The target is a DUF5071 domain-containing protein from Undibacterium.

Target sequence: MTAAGPVAAVPILEGLFIWLQDINYPIARLIADFLVTVGDPLIPHIKKILRSNDQPWIEFVLDYVVAQLAPEHIHALKAELNQLAMTGMSESGVTAIRIGASVGIWDQKTLNWMLDNNIRACEEFLLELKALKAEASREQQV

Starting minibinder sequence: MSKSQQLAPFYEILRWMKENGAEDPEEIRDIERMLNELDASGPSQEDLDRFGLDIWDLFRKVVAAQ

In silico complex, binder last:
């Protein structure tokens, strides 16, 4: 029976996650290490954060909590990891792909497609910048 | 987080400890007094960081006693 210890903190988990908005606070890493030990009750709080628009918060929670979870808990976050992975050209999307791949969320075909989709987005952005650079050079030749 | 935004999670931890930490009421009363004084004083970030480590140490002791 594991009723004692980390599970006793379930009522205050939302408040603890607030500290992960900036990992540089001295208490933040200690809180993250504790949160990893809580188990299933953690999942709804992680889902809410991963669905937010707070990119630094998402990135810290991915790096310091989600990446450290047991595989079955990471699998419970598949939908949120999918959404992040499909955004394209984001640090959190790359991190989501890395985490999900590490525990086998996606088959190889799906993983390859996700990576190709993100690579294509970067190539299109690069081509756009090259075109602007060429345009700027022609204007200076007047 | 702003300094004032950091106080809300501290009060949440304190409330939880008061409800769950019957075995150590003196330490909990001491940390409550310190938090109230910290809140009233316009604390530096350094003061908040030190208090955070202190309240966390007590929190882990109370959790371990559950």
């Amino acid at each position: 029976m594991t009723a004692a210890g980390p599970v006793a903190a379930v009522p205050i988990l939302e408040g603890l996650f607030i500290w992960l908005q900036d990992i540089n606070y001295p208490i933040a890493r200690l809180i993250a290490d504790f949160l990893v030990t809580v188990g299933d009750p953690l999942i709804p709080h992680i889902k809410k954060i991963l669905r937010s628009n707070d990119q630094p918060w998402i990135e810290f929670v991915l790096d310091y909590v989600v990446a450290q979870l047991a595989p079955e808990h990471i699998h419970a976050l598949k939908a949120e990891l999918n959404q992040l992975a499909m955004t394209g050209m984001s640090e959190s999307g790359v991190t989501a792909i890395r985490i999900g791949a590490s525990v086998g969320i996606w088959d190889q075909k799906t993983l390859n497609w996700m990576l190709d989709n993100n690579i294509r987005a970067c190539e299109e952005f690069l081509l756009e910048l090259k075109a602007l650079k060429a345009e700027a050079s022609r204007e200076q030749q007047v | 987080m702003s300094k004032s935004q950091q106080l809300a999670p501290f009060y949440e931890i304190l409330r939880w400890m008061k409800e769950n930490g019957a075995e150590d009421p003196e330490e909990i009363r001491d940390i409550e007094r310190m938090l109230n004084e910290l809140d009233a004083s316009g604390p530096s970030q350094e003061d908040l960081d030190r208090f955070g480590l202190d309240i966390w140490d007590l929190f882990r002791k109370v959790v371990a006693a559950q």

Every structure and binding outcome described here is predicted by computation, and none has been measured.

What happens when the binder's Phe59, in helix 3, changes to Leu? The result is a large predicted loss. Phe59 rests against the target's Ile12 and Phe34, whereas the Leu candidate cannot be placed reliably on the target. Leucine is also hydrophobic, so the ring's size or shape probably matters.

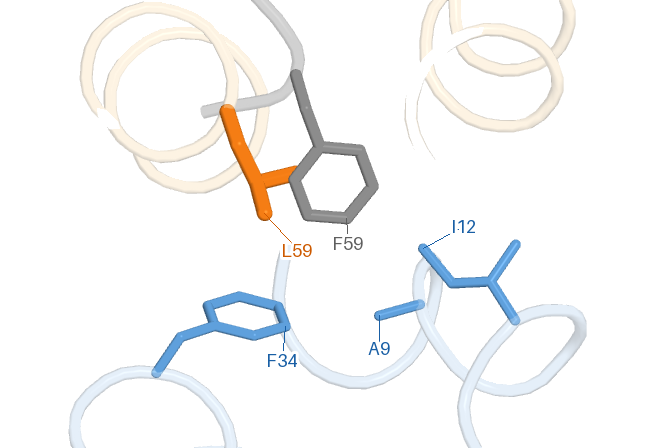
Phe59 to Leu is shown near the target's Ala9, Ile12 and Phe34, with the old side chain gray, the new one orange and target residues blue. Throughout, dashed lines are the polar contacts of just the one model drawn; only those that persist from model to model count as bonds in the text.

How does the binder fare with Glu12 to His in helix 1 and Val63 to Tyr in helix 3? The pair brings a predicted loss. Glu12 lies against the target's Ile12, while His only grazes Ile12, Gly15 and Trp19. Tyr63 keeps valine's contact with the target's Phe34 but drops Gly5. The binder's Met1 gains the target's Asp22 but loses its backbone hydrogen bond to Tyr25, and both Met1 and Gln6 leave the target's Trp19. Neither substitution can be blamed alone.

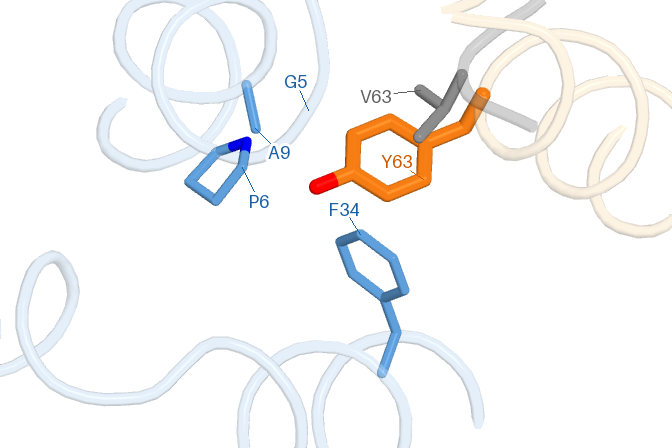
Val63 to Tyr appears with the target's Gly5, Pro6, Ala9 and Phe34.

What about Asp49 to Pro in the binder's helix 3? A large loss is predicted. Asp49 touches the target's Pro26, but with the substitution no dependable binding arrangement emerges. Proline lacks a backbone amide hydrogen and restricts the chain, so it may distort this helix.

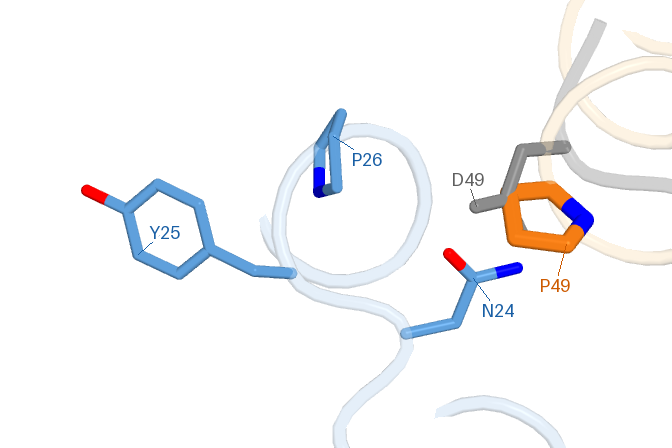
Asp49 to Pro is drawn beside the target's Asn24, Tyr25 and Pro26.

What does Leu53 to Phe do, a turn further along that helix? It causes a large predicted loss. Leu53 meets the target's Pro26, and Phe reaches Leu30 as well, yet the binder's Met1 loses its backbone hydrogen bond to the target's Tyr25. Touching more of the target need not mean fitting it better.

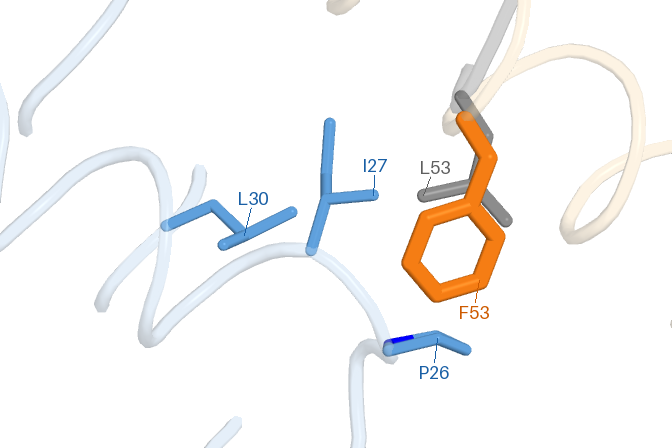
Leu53 to Phe is shown with the target's Pro26, Ile27 and Leu30.

How does Gln6 to Tyr, in the binder's helix 1, compare? This is a large predicted loss, and the start remains the running best. Gln6 lies against the target's Trp19 and Tyr25, while the Tyr candidate's placement is uncertain. Another ring may be hard to accommodate beside those two.

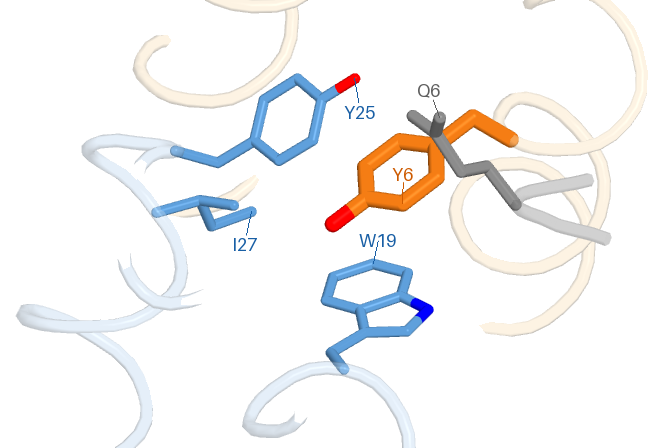
Gln6 to Tyr appears near the target's Trp19, Tyr25 and Ile27.

What follows from pairing Phe10 to Leu in the binder's helix 1 with Asp57 to Ala in helix 3? Together they give a predicted gain, and both enter the running best. Leu10 contacts the target's Trp19 as Phe did, and position 57 has no lasting target contact in either form. Leucine may fit the tryptophan better, or alanine may steady the helix, but the effects cannot be separated.

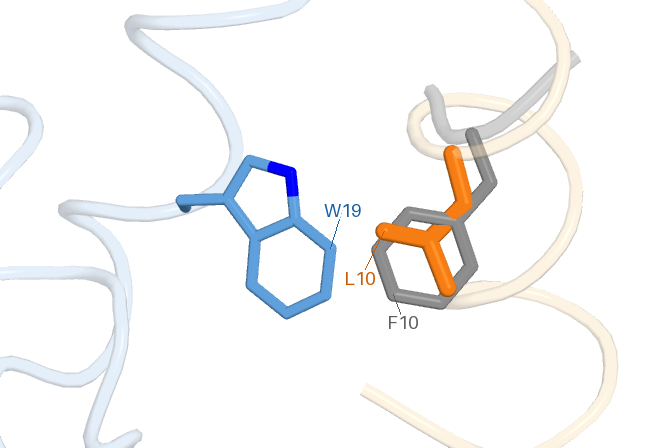
Phe10 to Leu is drawn beside the target's Trp19.

What if the binder's Leu53 now becomes Val? The prediction is essentially unchanged, so Leu stays. Where leucine sits against the target's Pro26, the shorter valine only brushes Pro26 and Leu30, suggesting that close packing here contributes little.

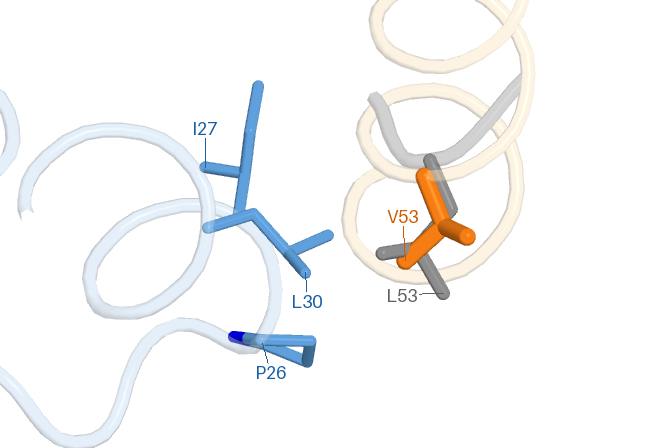
Leu53 to Val is shown with the target's Pro26, Ile27 and Leu30.

How does the binder respond to Gln6 to Ile? It suffers a large predicted loss. Ile still touches the target's Trp19 and Tyr25, but the binder's Met1 loses its contact with the former and its backbone hydrogen bond to the latter. The branched side chain may displace the binder's N-terminal loop.

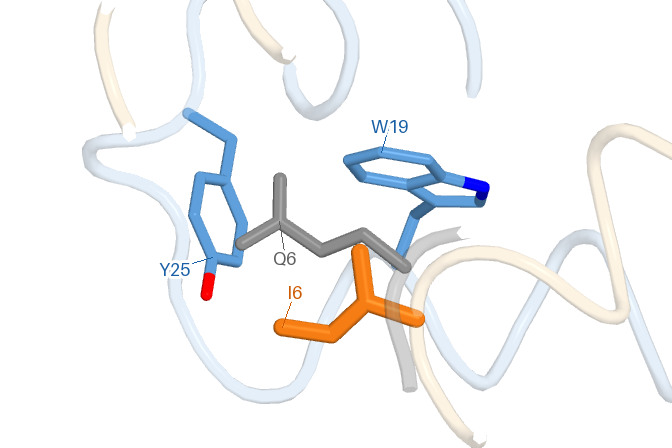
Gln6 to Ile appears beside the target's Trp19 and Tyr25.

What does Leu53 to Phe do in a binder carrying Leu10 and Ala57? Again the predicted loss is large. Phe adds the target's Leu30 to the existing Pro26 contact, this time without costing the binder's Met1 its hydrogen bond. That bond therefore cannot explain both losses, and the contacts offer no clear cause. Since Val is tolerated, excess bulk is a plausible one.

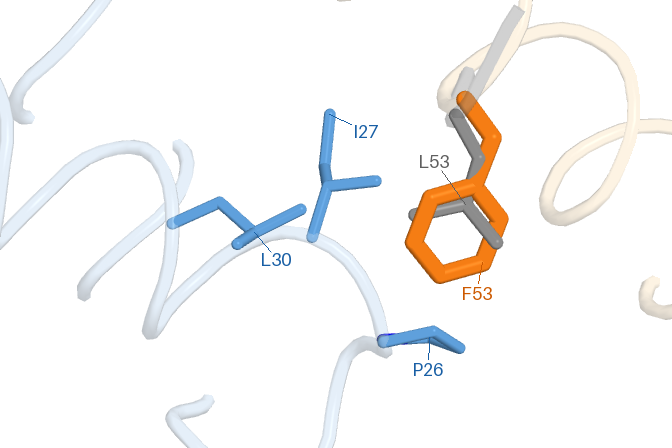
Leu53 to Phe is drawn near the target's Pro26, Ile27 and Leu30.

What comes of Glu12 to Leu in helix 1 together with Gln66 to Met at the binder's C-terminus? Neither a gain nor a loss is predicted, and neither substitution is kept. Position 12 still meets the target's Ile12, and position 66 its Ala8, so the more hydrophobic pair reaches no new partners.

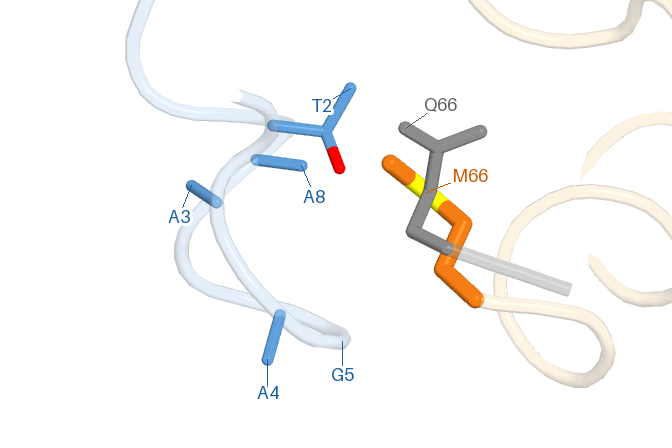
Gln66 to Met is shown with the target's Thr2, Ala3, Ala4, Gly5 and Ala8.

What is the effect of the binder's Gln6 to Glu? The answer is a large predicted loss. Instead of glutamine's fit against the target's Trp19 and Tyr25, there is no trustworthy model of the complex. Glu has nearly the same shape, which points to its charge or the missing amide. Taken with Tyr and Ile, this suggests that both shape and chemistry matter here.

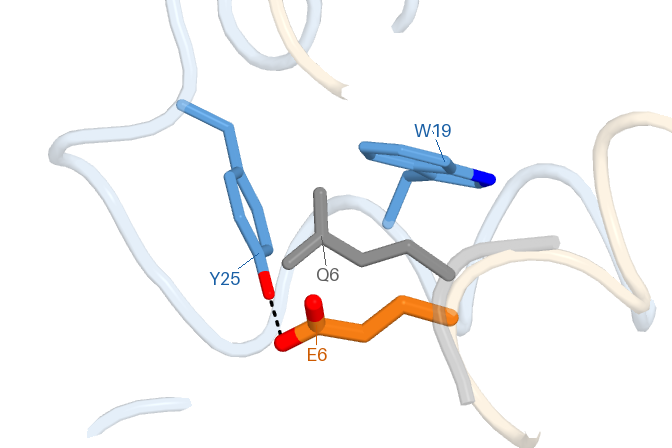
Gln6 to Glu appears with the target's Trp19 and Tyr25.

Where does Trp16 to Ile, in helix 1, leave the binder? It ends with a predicted loss. Trp16 hydrogen-bonds to the backbone of the target's Ala8 and covers Ala8, Ala9 and Ile12. Ile touches the target's Pro11 and Ile12, but its side chain cannot donate that bond. The binder's Val63 and Gln66 also lose the target's Gly5 and Ala8, respectively. The target's Ala4 gains a contact with the binder's Asn20 and backbone hydrogen bonds with Val62 and Ala64, apparently too little to compensate.

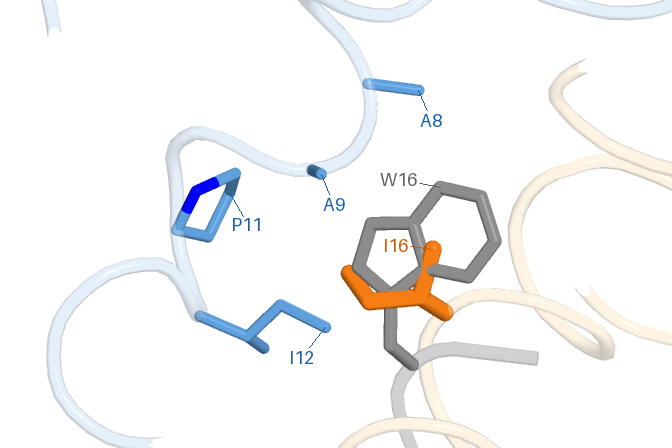
Trp16 to Ile is drawn with the target's Ala8, Ala9, Pro11 and Ile12.

How about Gln66 to Val in the binder's terminal loop? This candidate earns a predicted gain and becomes the running best. Gln66 rests on the target's Ala8, whereas Val only skims Ala3, Ala4, Gly5 and Ala8. A compact nonpolar side chain may suit these small residues, though such light contacts do not really explain the gain.

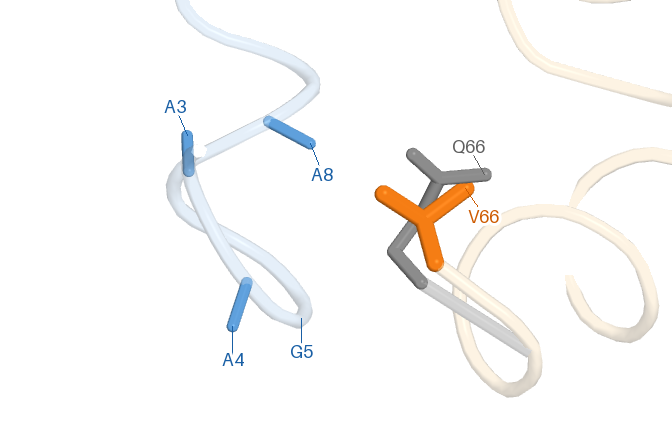
Gln66 to Val is shown near the target's Ala3, Ala4, Gly5 and Ala8.

What happens with the binder's Phe59 to Val? A large predicted loss follows. Val keeps the target's Ile12 but no longer reaches Phe34, and the binder's Ile13 loses the target's Leu16. New contacts form from the binder's Pro9 to the target's Gly15 and Ile18, and from Trp16 to the target's Pro11. As with Leu, a smaller side chain seems unable to fill the ring's place.

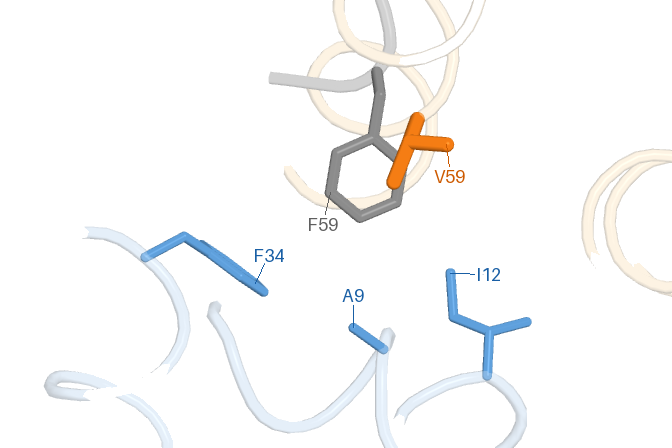
Phe59 to Val appears beside the target's Ala9, Ile12 and Phe34.

What does Pro9 to Leu bring to the binder's helix 1? It yields a predicted gain and is carried forward. Pro9 contacts only the target's Trp19, while Leu spans Gly15, Ile18 and Trp19, and the binder's Val63 picks up the target's Pro6. Leucine probably covers this nonpolar patch more fully, and it may also favor the helix.

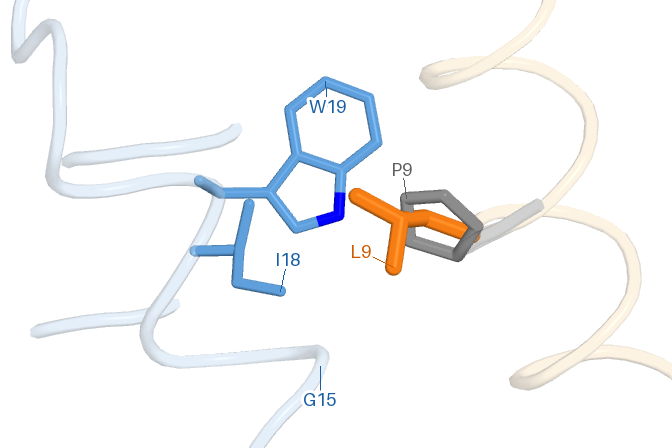
Pro9 to Leu is drawn with the target's Gly15, Ile18 and Trp19.

How does Ala65 to Thr, in the binder's helix 3, turn out? The prediction stays about level, and Ala is retained. Neither side chain makes a sustained contact with the target, which fits the lack of effect.

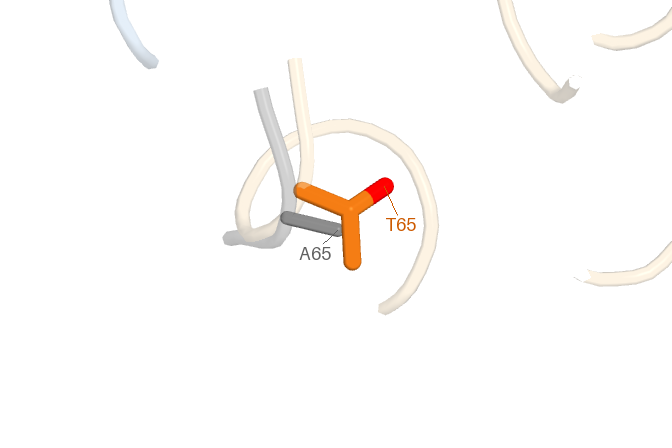
Ala65 to Thr is shown with no target residue close enough to draw.

The best design overall combines Pro9 to Leu, Phe10 to Leu, Asp57 to Ala and Gln66 to Val. It shows a large predicted gain over the start, with a confidently modelled interface.

Final sequence: MSKSQQLALLYEILRWMKENGAEDPEEIRDIERMLNELDASGPSQEDLDRFGLDIWALFRKVVAAV

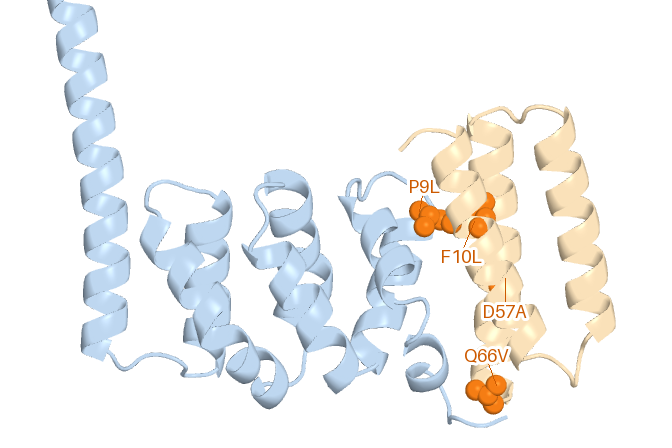
The whole final complex has the target in pale blue and the binder in pale orange, with side chains that differ from the start as orange spheres.

The predictions favor a binder that lays two helices over a largely nonpolar surface. Around the target's Trp19, they prefer Leu at binder position 9 and the neutral amide of Gln at 6, with Met1 keeping its backbone hydrogen bond to the target's Tyr25. The binder's Leu10 and Ala57 are supported only as a pair. Around the target's Ile12, they favor large aromatics: Trp16 to hydrogen-bond to the target's Ala8, and Phe59 to bridge to its Phe34. At the binder's C-terminus, compact Val is preferred to Gln.

The binder's Trp56 spreads over the target's Leu16, Ile27, Leu30, Ile31 and Phe34, and the binder's Ile13, Arg60 and Val63 add further packing, though none of these four is varied alone. The changes to avoid are smaller aliphatic side chains at binder positions 16 and 59, Tyr, Ile or Glu at 6, Pro at 49, Phe at 53, and His12 combined with Tyr63.